User: The target is a helix-turn-helix domain-containing protein from Micrococcaceae.

Target sequence: MIVKHIKSDTPPTLPLWPDAAHELGIGRSTAYELVRTNQFPIRVLRLGKKILVSRADLNRYLGIDPDHAA

Starting nanobody, numbered sequentially: QVQLQESGGGLVQAGGSLRLSCAASGSTSSILVMGWYRQAPGKEREFVAAIVLNGNTYYADSVKGRFTISRDNAKNTVYLQMNSLKPEDTAVYYCAVTLTGPGGKRYWGQGTQVTVSS

A model of the two together, with the target as the first chain:
């Protein structure tokens, strides 16, 4: 792997709550209900009791991923 | 299915303003994100702005401070206020909506032409 020029420590995943939910503009109970009912619009990763979302998938869903828009 | 109708495009002089509208109809209860994209001749379509149901907004760097996205949830309509227009803003502007639910389906409008003359 060639090291990127990026100096940021931006994580490749973020928690469903509060991080992903806040970016999607949904409340806590709505976020967990959508996951519980398999209606969340982005795939989730489960790590024990933690629910995570990919940064790349979130950006693609929001429509702000330059590579996807191309 | 969702249908989108853009309006408000046209010809404007540099430094001027336009306001785009996009009304969504059909199965609109699942719309979470509404946004604007643009494509100039010979270029790839690019992101302009997006607004989430709760009012959170996102902007391309090239339009920050000049464009403002807003939505009226009761009318399922998204707006793009474009101020301080430049000739490089000339493009076909497309409305898009993204639904909740698995896969996050996105629907596109037909586009509206914005032409900024010098």
């Amino acid at each position: 792997m060639i090291v990127k020029h990026i100096k940021s420590d931006t994580p490749p995943t973020l928690p469903l709550w509060p991080d992903a939910a806040h970016e999607l503009g949904i409340g806590r109970s709505t976020a967990y209900e959508l996951v519980r009912t398999n209606q969340f619009p982005i795939r989730v990763l489960r790590l024990g009791k933690k629910i995570l979302v990919s940064r790349a998938d979130l950006n693609r869903y929001l429509g702000i991923d330059p590579d996807h828009a191309a | 299915q969702v249908q989108l109708q853009e309006s408000g495009g046209g010809l404007v002089q540099a430094g001027g303003s336009l306001r785009l509208s996009c009304a969504a109809s059909g199965s609109t209860s699942s719309i979470l994100v509404m946004g604007w994209y643009r494509q100039a001749p010979g270029k790839e379509r690019e992101f302009v702005a997006a607004i989430v149901l709760n009012g959170n907004t996102y902007y391309a760097d090239s339009v920050k401070g000049r464009f403002t996205i807003s939505r009226d949830n009761a009318k399922n309509t998204v707006y793009l206020q474009m101020n301080s227009l430049k000739p490089e803003d000339t493009a076909v502007y497309y409305c898009a909506v993204t639904l909740t639910g698995p896969g996050g389906k996105r629907y596109w409008g037909q586009g509206t032409q914005v032409t900024v003359s010098s």

Reply: All structures and binding outcomes here are computed predictions, not laboratory measurements.

User: With the starting nanobody as the reference, what do P102->N and R106->K do in CDR3? P102 rests against target Q39, and R106 hydrogen-bonds to the target backbone at R60 and Y61.

Reply: The mutant comes out behind in the prediction. It has no reliable pose, and either mutation could be responsible.

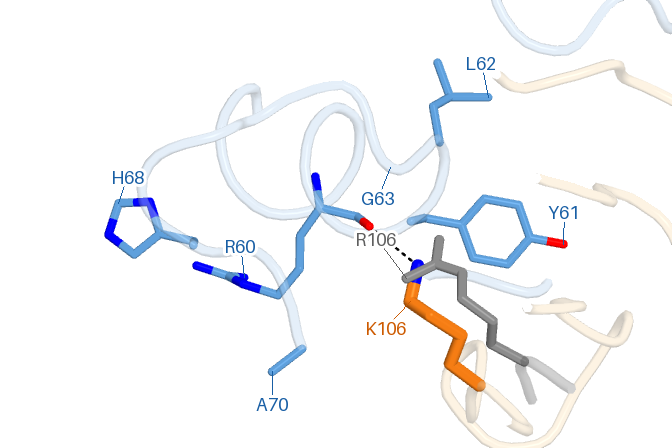
R106->K near target R60 and Y61, with the old side chain gray, the new one orange and the target blue. Dashes in these pictures mark polar contacts in a single prediction; some don't hold up in repeat predictions, and the text doesn't count them.

User: What if R106->F replaces that hydrogen-bonding arginine?

Reply: The prediction puts it behind, with its placement uncertain. Phenylalanine cannot donate those hydrogen bonds, which may matter.

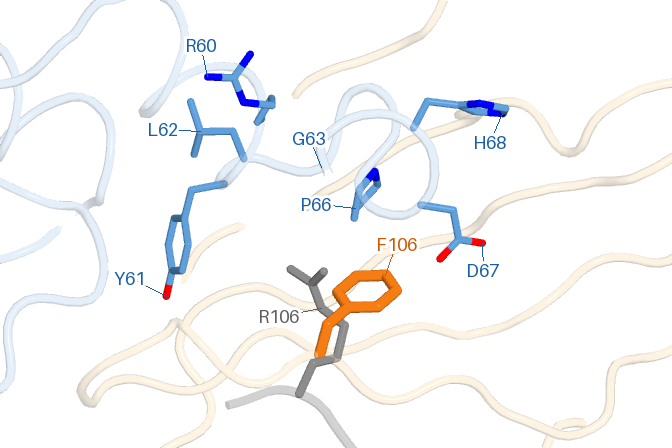
R106->F near target R60 and Y61.

User: And R106->K alone, at the same backbone contacts?

Reply: It comes out behind, without a dependable pose. Positive charge is apparently not enough; arginine's several hydrogen-bond donors may suit this stretch better.

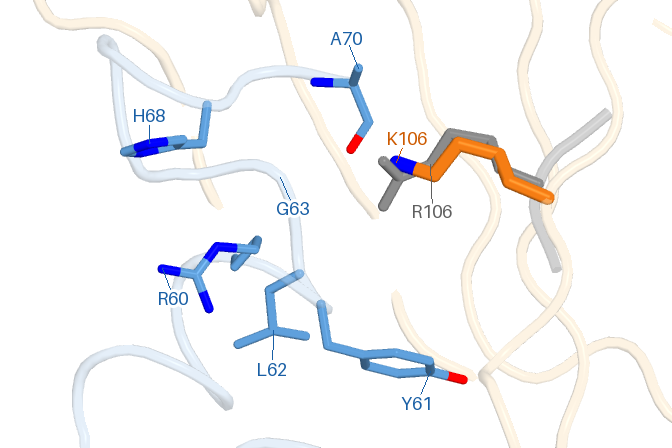
R106->K beside target R60, Y61 and L62.

User: In CDR1, V33 packs against target Y61. How does V33->M fare?

Reply: This mutant falls behind, and its binding mode is unresolved. Longer, flexible methionine may fit less well than compact valine.

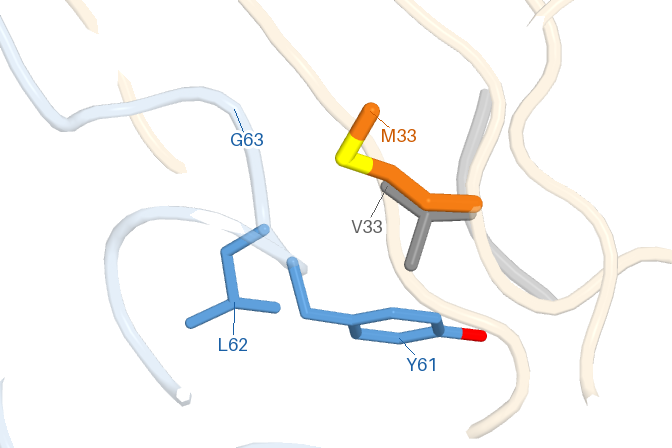
V33->M near target Y61, overlaid on the reference pose.

User: What about R106->D, reversing the charge that faces target R60 and Y61?

Reply: It comes out about level, so the reference stays. The nanobody docks differently, with D106 making no lasting target contact. Arginine's value may therefore be specific to the original pose.

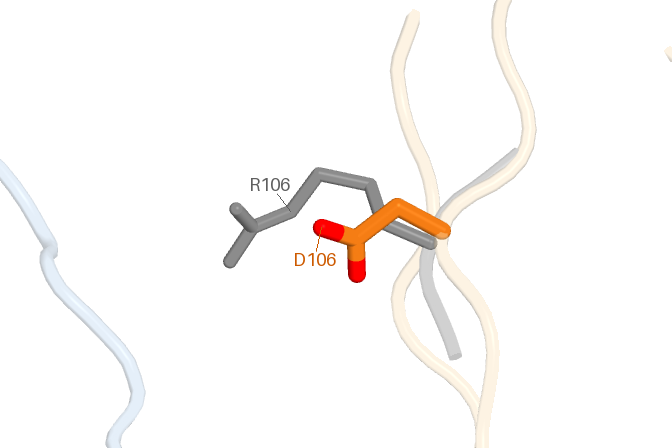
R106->D, with the reference overlaid on the mutant's pose and no target residue close enough to draw.

User: Next are N56->Q in CDR2 and G103->F in CDR3. N56 hydrogen-bonds to target H22's backbone, while G103 grazes target P41.

Reply: The pair lands behind, with no trustworthy pose. A longer amide could miss its bond, or the ring could crowd the loop.

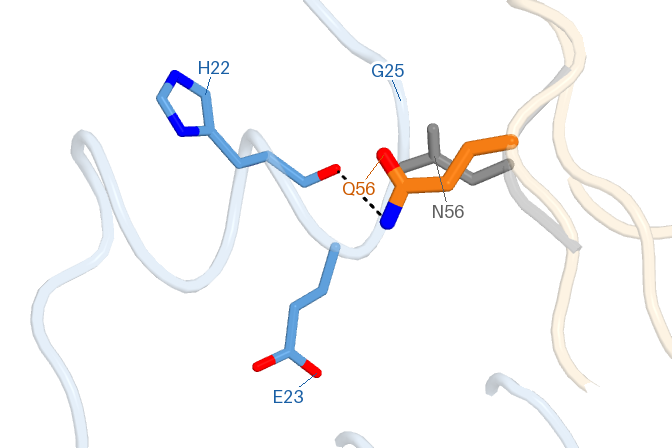
N56->Q near target H22, E23 and G25.

User: And T100->S with R106->K? T100 brushes target P41 and Y61, and R106 bonds to the target backbone.

Reply: The prediction places this behind and cannot settle on a pose. R106->K trails alone too, so serine's effect is unclear.

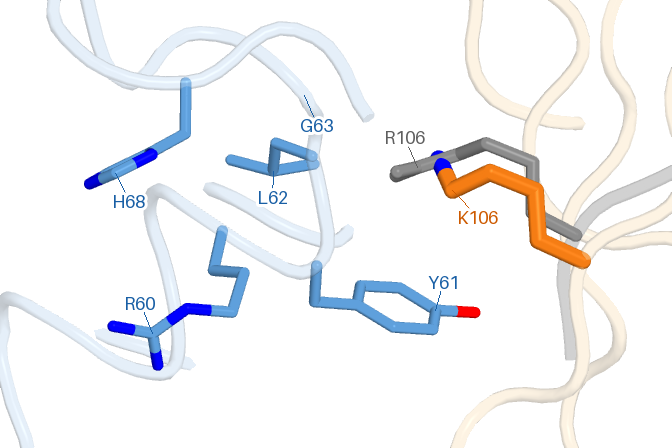
R106->K next to target R60 and Y61.

User: How about Y58->H with R106->H? Y58, in CDR2, hydrogen-bonds to target E23's backbone and packs against target L62 and I64. R106 binds the backbone as before.

Reply: They come out behind, with docking uncertain. Histidine is shorter than either original residue and may fall short at either site.

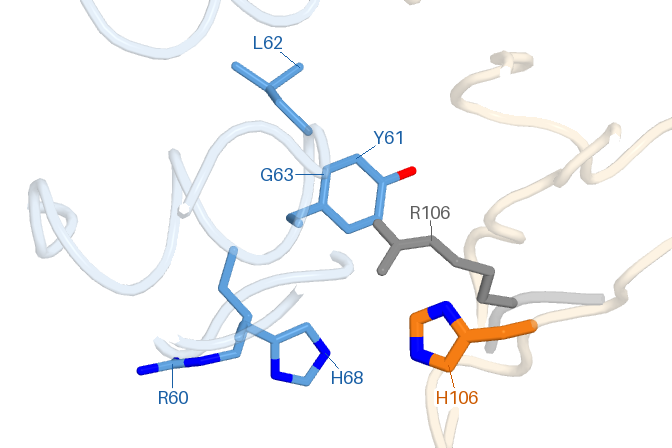
R106->H near target R60 and Y61, overlaid on the reference pose.

User: What about Y58->R, at that same E23, L62 and I64 patch, plus G101->R? In CDR3, G101 shares a backbone hydrogen bond with target Q39.

Reply: This mutant is behind, lacking a reliable pose. Losing tyrosine's ring or glycine's flexibility could each explain it.

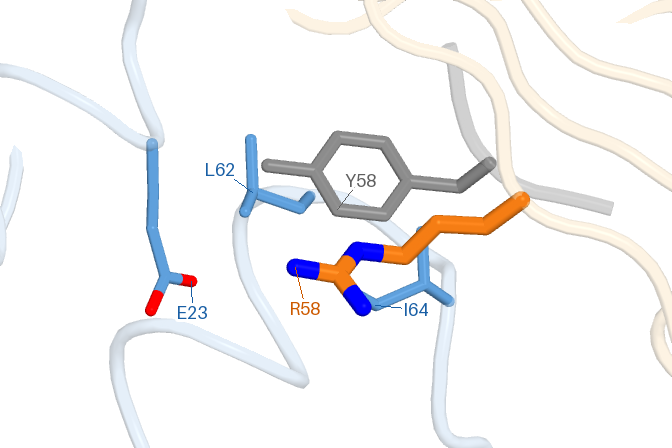
Y58->R near target E23, L62 and I64.

User: Now take T98->G and G103->R in CDR3. T98 packs against target Y61, and G103 skims target P41.

Reply: The mutant comes out ahead in the prediction and becomes the reference. G98 forms a backbone hydrogen bond to Y61, while R103 still only skims P41. Nanobody L32, V52 and T100 gain packing against target P41, G25 and L34, respectively, and R106 loses its bond to target R60. Removing threonine may let the loop settle closer, but neither mutation is tested alone.

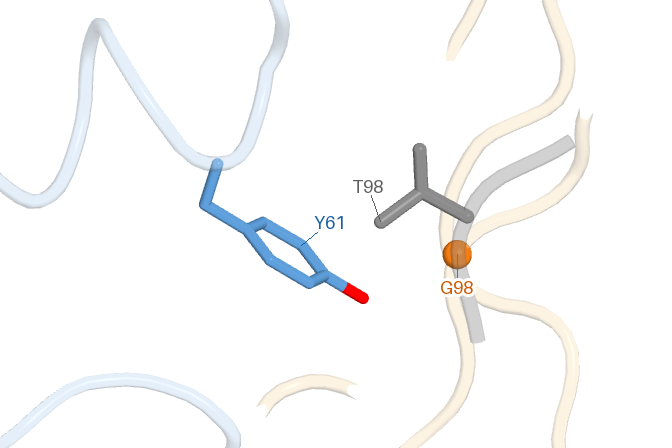
T98->G beside target Y61.

User: On that background, what do L32->E in CDR1 and V52->M in CDR2 do? L32 contacts target P41 and Y61, and V52 contacts target L24 and G25.

Reply: They come out far behind, with no dependable pose. A charge against nonpolar rings may be costly, as may extra length at 52.

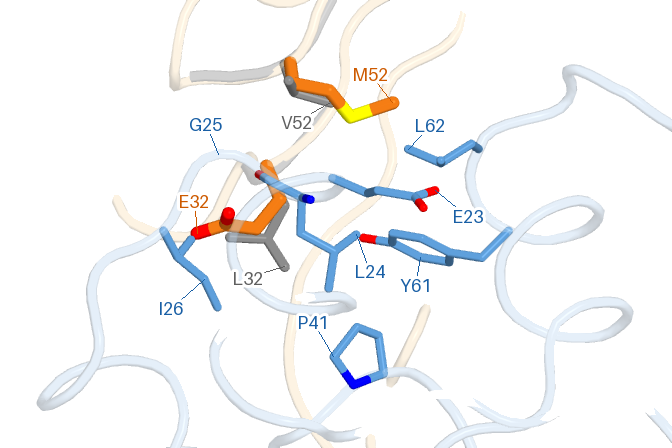
V52->M and L32->E near target L24, G25, P41 and Y61, overlaid on the reference pose.

User: And V52->I alone, at the contact with target L24 and G25?

Reply: One extra carbon leaves it far behind, its placement unresolved. This suggests little spare room there.

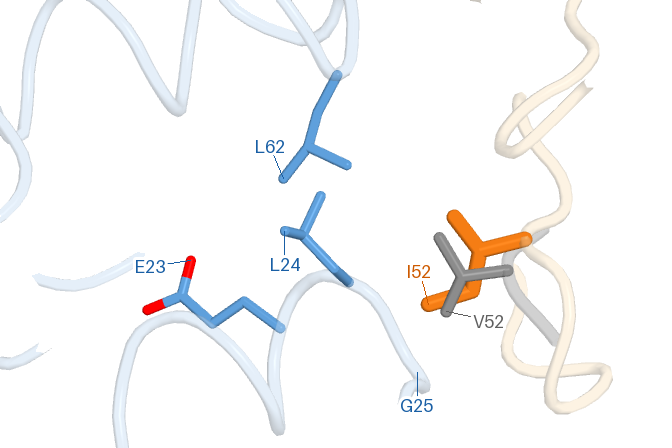
V52->I near target L24 and G25.

User: What about L32->E with G101->L? The original residues meet target P41 and Y61, and target Q39's backbone, respectively.

Reply: The prediction puts the pair far behind and gives no clear pose. Both L32->E mutants fare badly, but each carries another plausible cause.

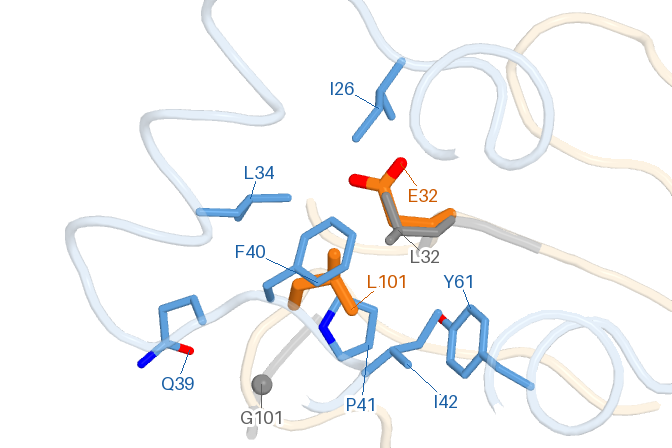
G101->L and L32->E near target Q39, P41 and Y61, overlaid on the reference pose.

User: How does G101->S alone affect that backbone bond to target Q39?

Reply: It comes out behind. The bond disappears, and S101 only brushes target Q39, F40 and P41. Glycine may permit a backbone shape that side chains discourage.

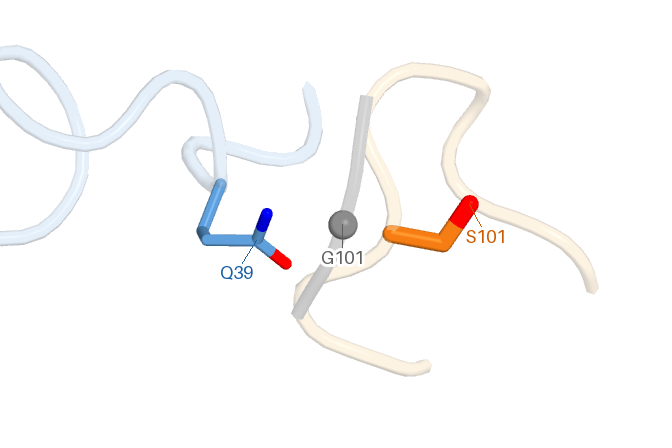
G101->S beside target Q39.

User: Next are N54->D in CDR2 and L99->G in CDR3. N54 lies against target G25, and L99's backbone hydrogen-bonds to target Y61.

Reply: This mutant ends up far behind, with no reliable pose. Aspartate might be repelled by nearby target E23, or another glycine might loosen CDR3.

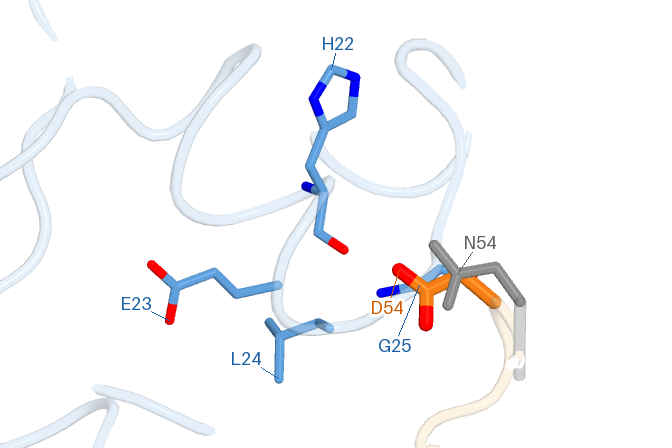
N54->D near target E23 and G25, overlaid on the reference pose.

User: What about S30->L in CDR1, where serine has no lasting target contact?

Reply: It comes out ahead and is the new reference. L30 makes no lasting contact either, and nanobody F47 loses its packing against target G63. The contacts do not explain the gain.

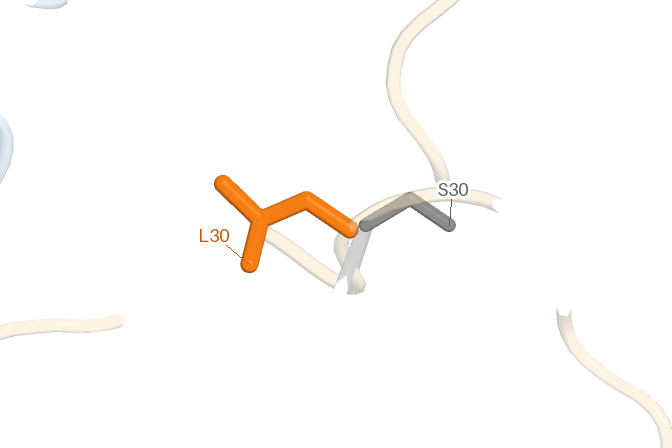
S30->L, with no target residue close enough to draw.

User: And N54->G with G101->E? N54 packs against target G25 and bonds to it backbone to backbone, as G101 bonds to target Q39.

Reply: The pair comes out far behind. G54 keeps the backbone bond but loses the packing, while E101 packs against Q39 and hydrogen-bonds to it, replacing the backbone pairing. Nanobody F47 regains target G63, and N56 bonds to target H22's backbone. The new contacts apparently cannot offset what changes at one or both sites.

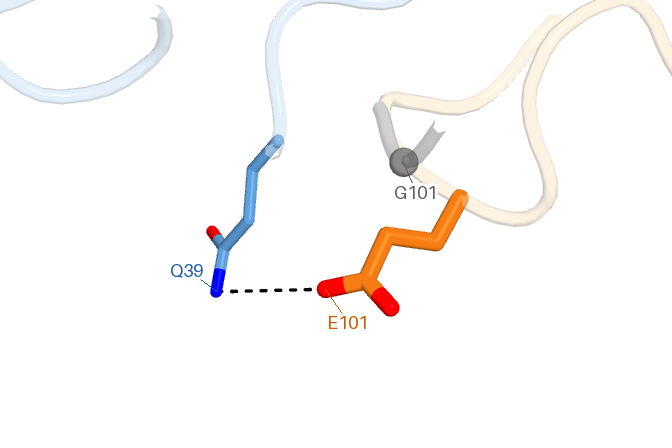
G101->E beside target Q39.

User: What does L53->P do in CDR2? L53 only lightly touches target L24, G25 and I26.

Reply: The prediction puts it ahead, making it the reference. P53 packs against G25, and nanobody F47 and N56 recover their contacts with target G63 and H22's backbone. Proline may stiffen the loop in a shape that fits.

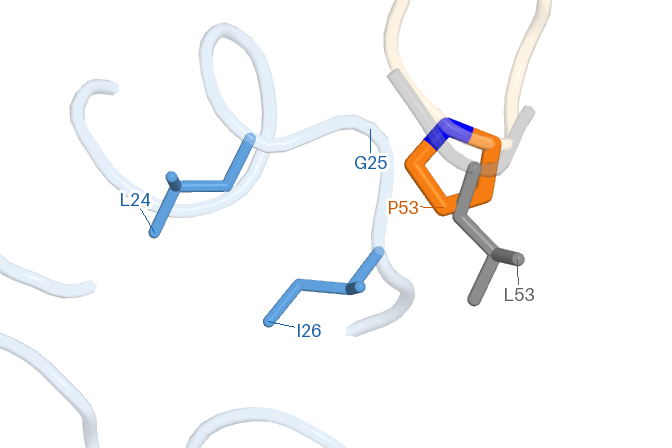
L53->P near target L24, G25 and I26.

User: Which design is best overall, and what does this target want?

Reply: That mutant, carrying S30->L, L53->P, T98->G and G103->R, comes out far ahead of the start, with moderate confidence in its predicted interface.

Final sequence: QVQLQESGGGLVQAGGSLRLSCAASGSTSLILVMGWYRQAPGKEREFVAAIVPNGNTYYADSVKGRFTISRDNAKNTVYLQMNSLKPEDTAVYYCAVGLTGPRGKRYWGQGTQVTVSS

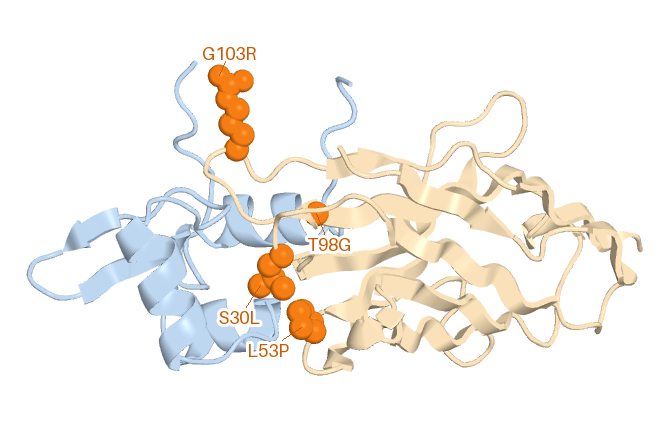
The final complex, with the target pale blue, the nanobody pale orange and mutated side chains as orange spheres.

The predictions favor close packing and backbone hydrogen bonds. Target Y61 is central: nanobody L32 and V33 offer it nonpolar side chains, the backbones of G98 and L99 bond to it, and R106 bonds to its backbone. Aromatic Y37, F47 and Y58 cover target L62 through I64, with Y58 also bonding to target E23's backbone.

Along target H22 through G25, the favored residues are compact: valine at 52, proline at 53, and asparagines at 54 and 56. Nanobody T100 packs against target L34, and glycine at 101 pairs with target Q39's backbone. L30 and R103 are retained without a clear contact role.

The predictions argue against methionine at 33, isoleucine at 52, serine at 101, and lysine or phenylalanine at 106. Charge at 32, replacements for Y58 and larger residues at 101 also look unfavorable, though that evidence comes only from paired mutations.